Sequence variants of a minibinder against a bacterial VOC family protein

The starting design is a 68-residue minibinder that lays two helices against the strands and neighbouring loops of a bacterial VOC family protein. The target sequence used here may be a single domain of that protein. All structures are modelled, and the effect of each mutation is inferred from computation rather than measured.

Target sequence: MHRSRLAAVVIDCQTSDVDAAAGFWSRALGWRVDPHDDPDGSRYRRLDTPASQPDVLVQAVEHPSRVHVDIETDDVEAEVRRLEALGARRVAQVKTWWVMEAPTGQRFCVVKPQRDDFADGANVWE

Starting design: HIIDYENPSLDDQIKILTEINKRIEAKEESGEGLTPAEIDRADNLAEAMIWDGYSPAKSREAMAILDQ

In silico complex, binder last:
């Protein structure tokens, strides 16, 4: 038994200017860029979304632009195995998370819990 | 088992990419041996392979950076 759910939609923007990219998506979606959610000074910006919605992240990448999802879980190994049984495959481990590929070719991440209400909001799997 | 870095199986690609990421993480934590620009370059090569597919050329460049 373990829990998982959609944590985030990640907008991967092929750009050297993550602030400009986040600005576009902030205006497009109507959510402000969170000014204090950048602990690493990194390529990520988070939009301030309602608690009832997944996180929306804007990421600067060097590869072609795309959108991917993050699935959060309290047991990464168990979630990876569950997703493999559904037809996904592993691509690579990055720090504590896995990048996987869906049967239809979409790559996505399986990560430790990212959102405060994870225990209340996550699906329970047997 | 001997990994063919020029034409790895899918299972071997997982091993190669995960190893490269572990080495990048170690360099970031130690702060020794590589400049921030070199670490960033290695990370971008690994990320491109993870999101767009394995490339022997990118693998060679990433490992060359990490081996210096």
């Amino acid at each position: 038994m373990h829990r998982s759910r959609l944590a985030a939609v990640v907008i991967d923007c092929q750009t050297s200017d993550v602030d400009a990219a986040a600005g576009f998506w902030s205006r497009a979606l109507g959510w402000r860029v969170d000014p204090h959610d950048d602990p690493d000074g990194s390529r990520y910006r988070r939009l301030d979304t309602p608690a009832s919605q997944p996180d929306v992240l804007v990421q600067a990448v060097e590869h072609p632009s795309r959108v991917h999802v993050d699935i959060e879980t309290d047991d990464v190994e168990a979630e990876v195995r569950r997703l493999e049984a559904l037809g996904a495959r592993r691509v690579a481990q990055v720090k504590t998370w896995w990048v996987m590929e869906a049967p239809t070719g979409q790559r996505f991440c399986v990560v430790k819990p990212q959102r405060d209400d994870f225990a209340d909001g996550a699906n329970v799997w047997e | 088992h001997i990994i063919d870095y020029e034409n790895p199986s899918l299972d071997d690609q997982i091993k190669i990419l995960t190893e490269i990421n572990k080495r990048i993480e170690a360099k970031e934590e130690s702060g020794e041996g590589l400049t921030p620009a070199e670490i960033d370059r290695a990370d971008n090569l690994a990320e491109a392979m993870i999101w767009d597919g394995y490339s022997p050329a990118k693998s060679r460049e990433a490992m060359a950076i990490l081996d210096q």

On the binder's first helix, Leu10 rests against target Arg89, and Ile14 against target Arg90, Val91 and Trp98. Further along, binder Thr18 and Asn21 both hydrogen-bond to the backbone of target Gln93. On the second helix, Asp43 and Glu47 form salt bridges with target Arg43, while Asn44 hydrogen-bonds to target Arg43 and Glu62. Binder Ile50 meets target Ala92 and Val99, binder Trp51 lies among target residues that include His68 and Phe108, and binder Asp52 pairs with target Arg66. Each variant is made from, and compared with, the baseline, meaning the best design up to that point.

Asp52Leu, in the second helix, is predicted to impair binding severely. The aspartate lies against target Pro64 and forms a salt bridge with target Arg66, whereas with leucine the binder cannot be placed on the target with confidence. Leucine is similarly branched but uncharged, so loss of the pairing with arginine is a plausible cause, although there is no reliable structure to confirm it. Asp52 is retained.

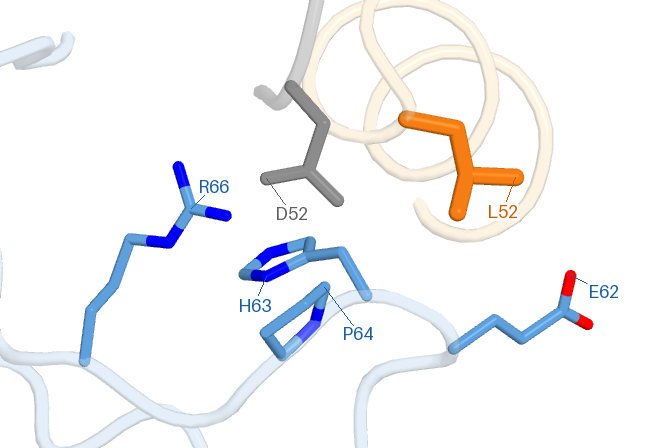
Asp52Leu is shown near target Glu62, His63, Pro64 and Arg66, with the old side chain in gray, the new one in orange and target residues in blue. These views use one predicted model apiece and draw its polar contacts as dashes; the text follows the consensus of the predictions, so the two can differ.

Glu47Ser leaves predicted affinity essentially unchanged. In the baseline, this second-helix glutamate pairs with target Arg43 and leans on target His63; the short serine only grazes His63. The salt bridge therefore seems to add little, perhaps because binder Asp43 also engages the same arginine. The starting design remains the baseline.

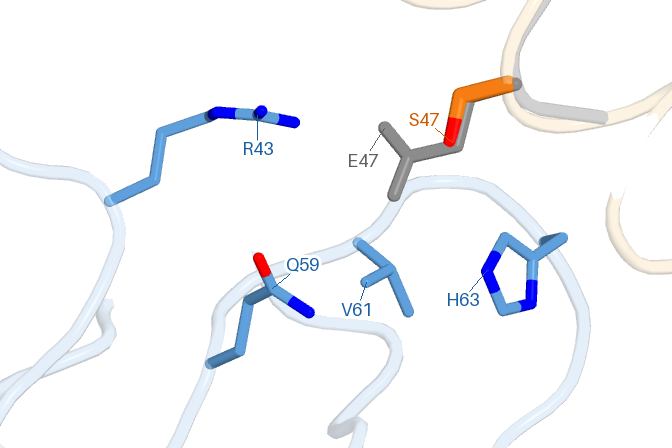
Glu47Ser is shown with target Arg43, Gln59, Val61 and His63.

The Asn44Trp variant is expected to bind about as well as the baseline. Tryptophan gives up the asparagine's hydrogen bond to target Arg43 but still hydrogen-bonds to target Glu62 and lies against it. Elsewhere, binder Glu25 gains contact with target Lys95, including a hydrogen bond to its backbone. Position 44 appears to have room for a large ring without drawing a net benefit from it, and the mutation is not kept.

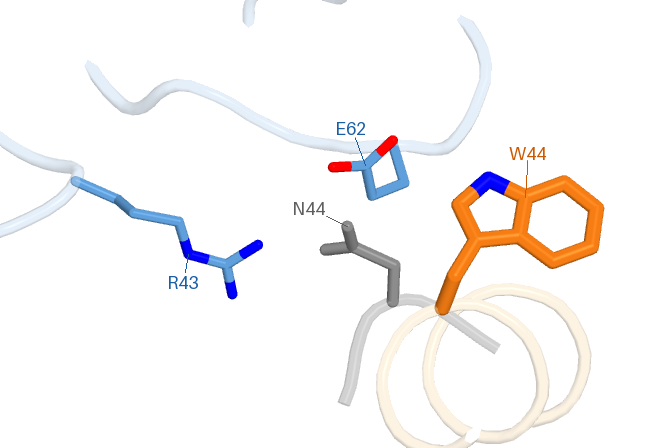
Asn44Trp is shown beside target Arg43 and Glu62.

With Leu17Lys, in the first helix, predicted affinity falls sharply. The leucine makes only glancing contact with target Val91 and Ala92. Lysine settles against Ala92 but brings its positive charge close to target Arg107. Repulsion, together with the cost of placing a charge beside nonpolar residues, probably outweighs the new contacts of binder Asn21 with target Val94 and binder Glu25 with target Lys95. The baseline keeps its leucine.

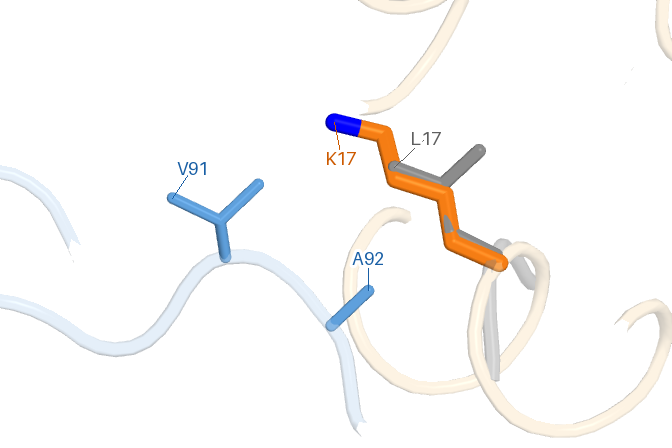
Leu17Lys is shown with target Val91 and Ala92.

Leu17Arg is expected to give a much weaker binder. Arginine packs more fully than leucine against target Val91 and Ala92 and hydrogen-bonds to the Val91 backbone, yet its charge ends up near target Arg89. As with lysine, the likely difficulty is a cation on a nonpolar patch flanked by arginines, which the added contacts do not seem to offset. This variant is also set aside.

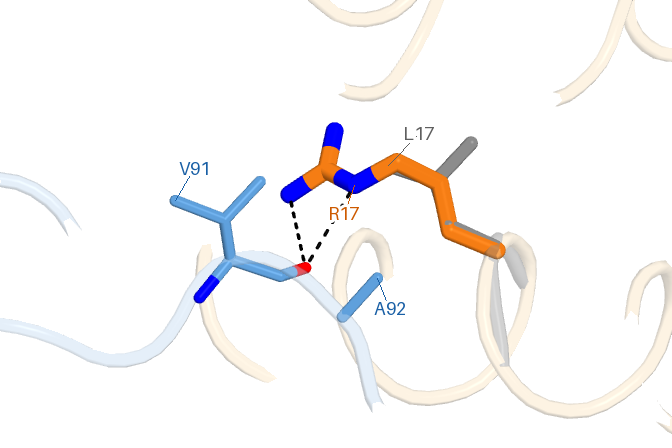
Leu17Arg is shown next to target Val91 and Ala92.

The Leu17Tyr variant is predicted to bind more weakly, though the loss is smaller than with either cation. The ring presses against target Val91 and Ala92, which leucine only brushes, and neighbouring binder Thr18 loses its hydrogen bond to the backbone of target Gln93. All three replacements are longer and more polar than leucine, suggesting that the site suits a moderately sized aliphatic residue and that positive charge adds a further penalty. Leu17 stays.

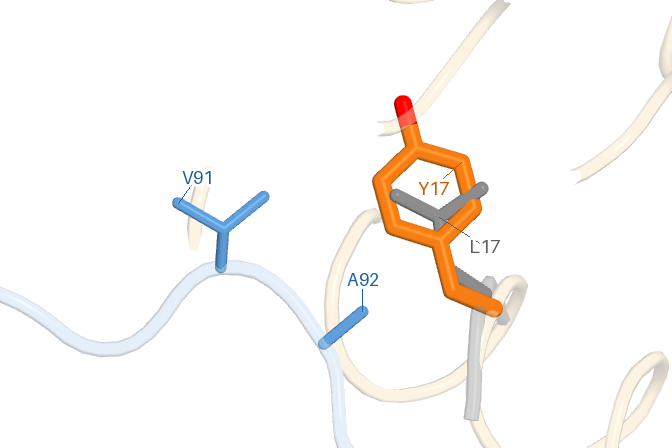
Leu17Tyr is shown alongside target Val91 and Ala92.

Glu19Thr is predicted to improve binding. Neither glutamate nor threonine at this first-helix position makes a persistent contact with the target, so the contacts do not explain the result. Removing the charge could act indirectly, for instance through the binder's own fold, but that is conjecture. The mutation is carried forward into a new baseline.

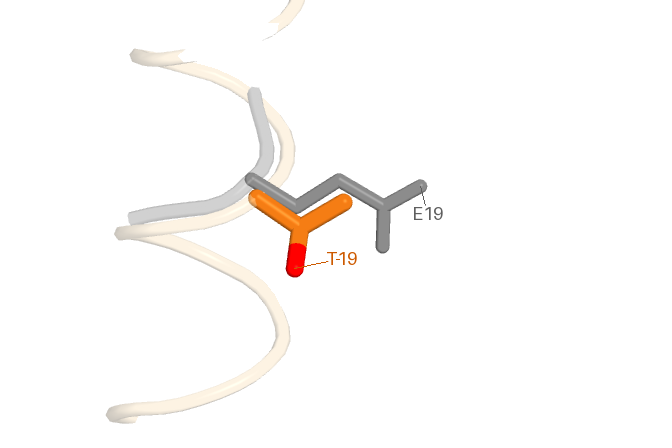
Glu19Thr is shown on the binder, with no target residue close enough to be drawn.

On this background, Glu47Asp makes no appreciable difference to predicted affinity. Aspartate keeps the negative charge but is shorter by a methylene group, and the salt bridge to target Arg43 gives way to marginal contact with target Val61 and His63. Together with the serine variant, this suggests that the bridge from position 47 is dispensable. The baseline is unchanged.

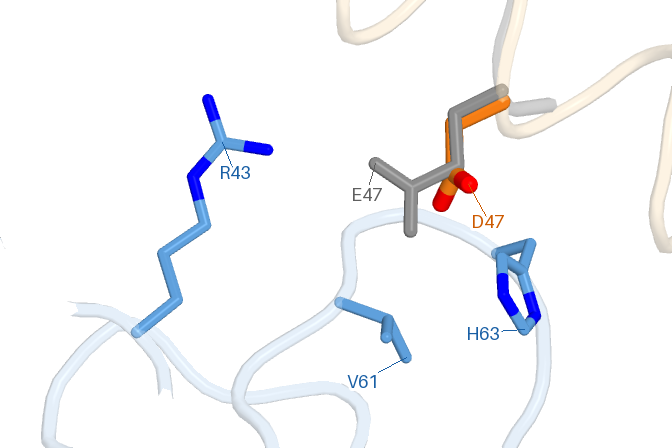
Glu47Asp is shown with target Arg43, Val61 and His63.

Asn21Trp causes a large drop in predicted affinity. The asparagine, in the first helix, hydrogen-bonds to the backbone of target Gln93, while tryptophan loses that bond and rests on target Val94. Either the missing bond or the bulk of the indole ring so close to the target strand could be responsible, and this variant alone cannot separate the two. It is not adopted.

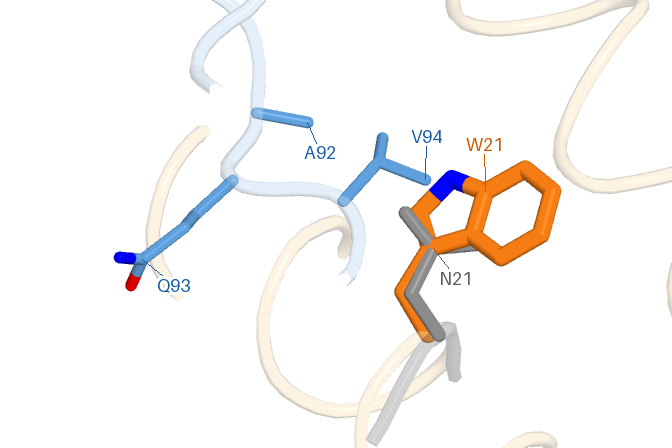
Asn21Trp is shown against target Ala92, Gln93 and Val94.

Glu25Asp is predicted to be neutral for binding. The first-helix glutamate only skims target Lys95, whereas aspartate forms a salt bridge with it, and binder Glu28 gains one with the same lysine. Ion pairs with a loop lysine often yield little, since the partners must give up water and freedom of movement, and that may be the case here. The baseline retains Glu25.

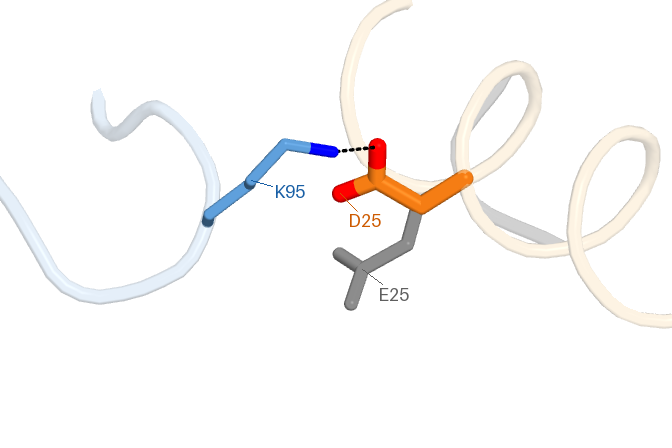
Glu25Asp is shown beside target Lys95.

The Asn21Ala variant is expected to be a stronger binder. Alanine gives up the hydrogen bond to the backbone of target Gln93 and makes only light contact with Gln93 and Val94; binder Asn44 also loses its hydrogen bond to target Glu62. Because alanine and tryptophan both remove the bond at position 21, their opposite outcomes point to size as the more likely factor. A small residue may let the helix sit more comfortably on the strand, and alanine also favors helical structure more than asparagine does. Asn21Ala joins Glu19Thr in the baseline.

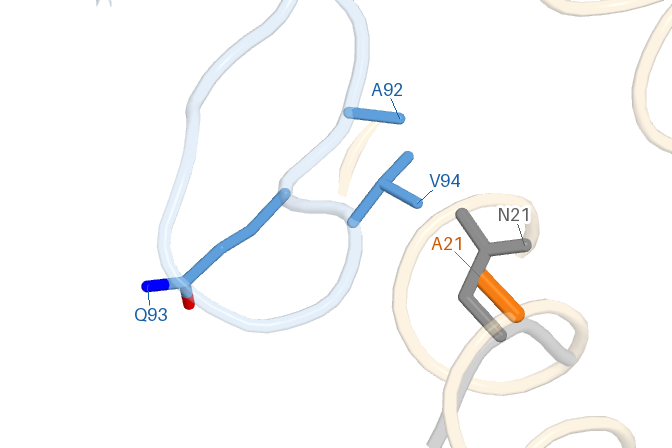
Asn21Ala is shown with target Ala92, Gln93 and Val94.

With Leu10Glu, predicted affinity holds steady. Leucine, early in the first helix, lies along target Arg89, and glutamate replaces that packing with a salt bridge to the same residue. Binder Ala21 also comes to rest on target Val94. Arginine offers both an aliphatic stem and a charged tip, so the two ways of engaging it may be worth about the same. Leu10 remains in place.

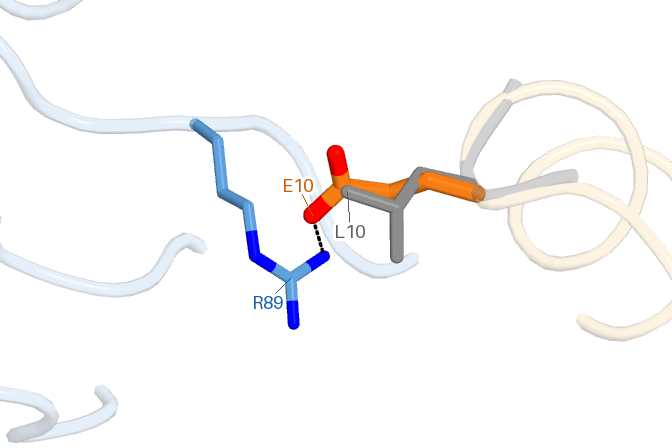
Leu10Glu is shown next to target Arg89.

Ile50Phe, in the second helix, is predicted to impair binding. Isoleucine fits against target Ala92 and Val99, while phenylalanine contacts Ala92 and Val94; the backbone hydrogen bond to target Arg107 survives. Neighbouring binder Trp51 also loses contact with Val99, and binder Asp40 approaches the like-charged target Glu62. Binder Ala21 gains packing with target Val94 and binder Asn44 regains its hydrogen bond to Glu62, apparently without compensating. The larger ring seems to disturb the fit around Val99, and isoleucine is kept.

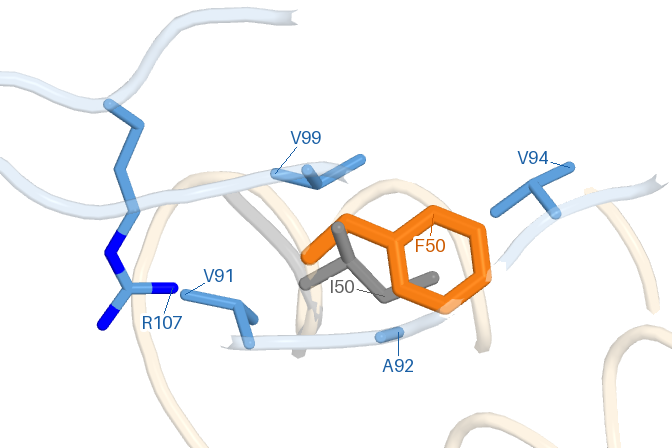
Ile50Phe is shown among target Val91, Ala92, Val94, Val99 and Arg107.

The Trp51Tyr variant is predicted to bind far more weakly. Tryptophan nestles among target His63, Arg66, His68, Val99, Arg107, Phe108 and Cys109. Tyrosine preserves the backbone hydrogen bond to Arg66 and the contacts with His63, Val99 and Cys109, but no longer packs against Arg66, His68, Arg107 or Phe108. An aromatic ring alone thus appears insufficient, and the site probably needs the broader indole to fill it. The baseline keeps Trp51.

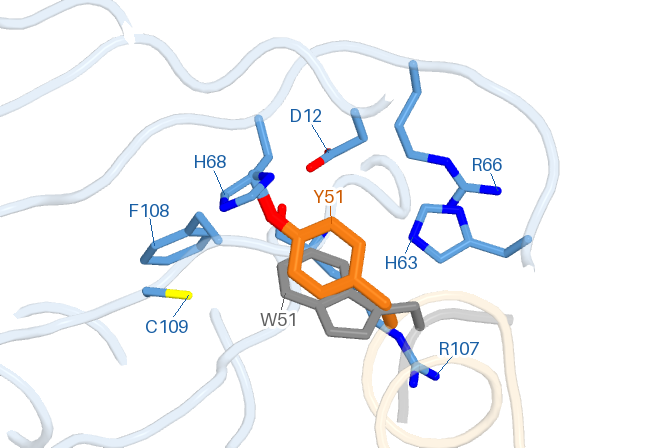
Trp51Tyr is shown with target residues including His63, Arg66, His68, Arg107, Phe108 and Cys109.

Thr18Val lowers predicted affinity steeply. The first-helix threonine lies against target Gln93 and hydrogen-bonds to its backbone, whereas the valine variant yields no dependable binding arrangement. Valine has nearly the same shape, with a methyl group in place of the hydroxyl, which suggests that the hydrogen bond is important for positioning this helix on the strand. Thr18 is retained.

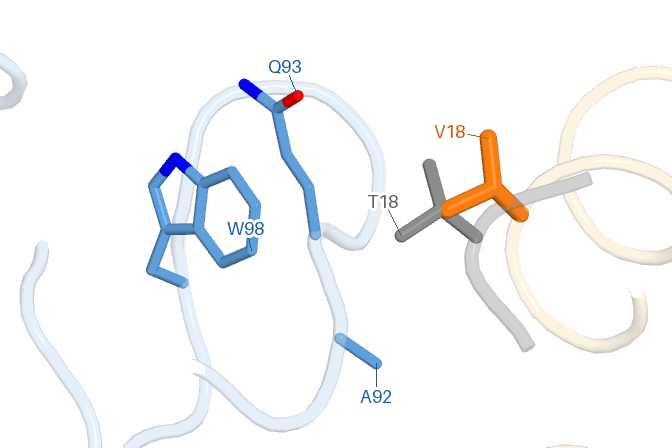
Thr18Val is shown near target Ala92, Gln93 and Trp98.

Asn44His is expected to leave binding much as it is. In the current baseline the asparagine simply rests against target Glu62, and histidine keeps that contact while adding a hydrogen bond to it. As with tryptophan at this position, the details of the polar contacts seem to matter little. The mutation is not carried forward.

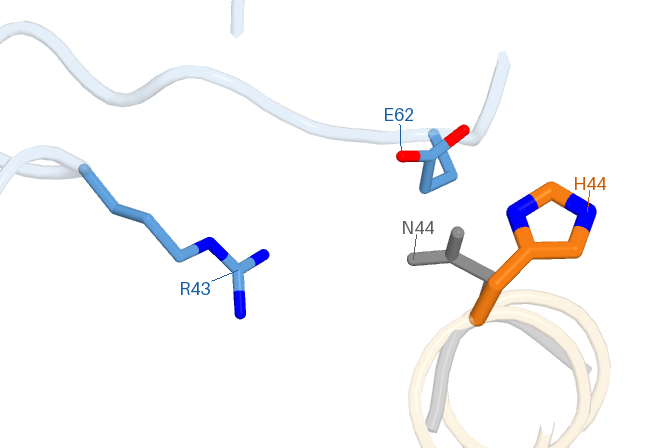
Asn44His is shown with target Arg43 and Glu62.

With Ile14Val, predicted affinity rises. In the current baseline this first-helix isoleucine contacts target Arg90 and Trp98 but no longer packs against target Val91, as it does in the starting design. Valine engages Arg90, Val91 and Trp98 together. It is still nonpolar and branched but is one carbon smaller, which may allow a closer fit to the strand. The mutation is kept.

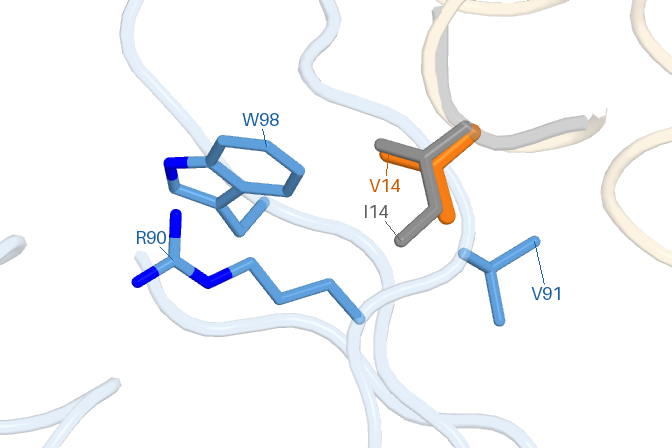
Ile14Val is shown against target Arg90, Val91 and Trp98.

The best design of the series is Ile14Val+Glu19Thr+Asn21Ala. It is predicted to bind far more tightly than the starting design, and its interface is modelled with confidence.

Final design: HIIDYENPSLDDQVKILTTIAKRIEAKEESGEGLTPAEIDRADNLAEAMIWDGYSPAKSREAMAILDQ

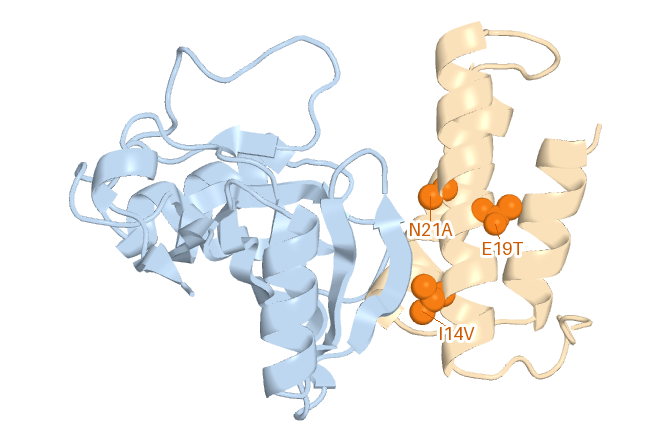
The whole final complex is shown with the target in pale blue, the binder in pale orange and the side chains that differ from the start as orange spheres.

Against this target, the predictions favor a second helix anchored by three consecutive residues: isoleucine at 50 against target Ala92 and Val99, tryptophan at 51 reaching target His68, Arg107 and Phe108, and aspartate at 52 paired with target Arg66. On the first helix they favor compact side chains along the target strand, with valine at 14, leucine at 17 and alanine at 21, surrounding a threonine at 18 that hydrogen-bonds to the backbone of target Gln93. Threonine is also preferred to glutamate at 19, for reasons the contacts do not reveal. Binder positions 10, 25, 44 and 47 tolerate the replacements tried, and extra salt bridges or hydrogen bonds among them bring no predicted gain. Binder Asp43 keeps its salt bridge to target Arg43 in the final design, but its importance is untested. The predictions argue against positive charge at 17, bulky rings at 17, 21 or 50, a smaller ring at 51, and nonpolar substitutes for the hydroxyl at 18 or the carboxylate at 52.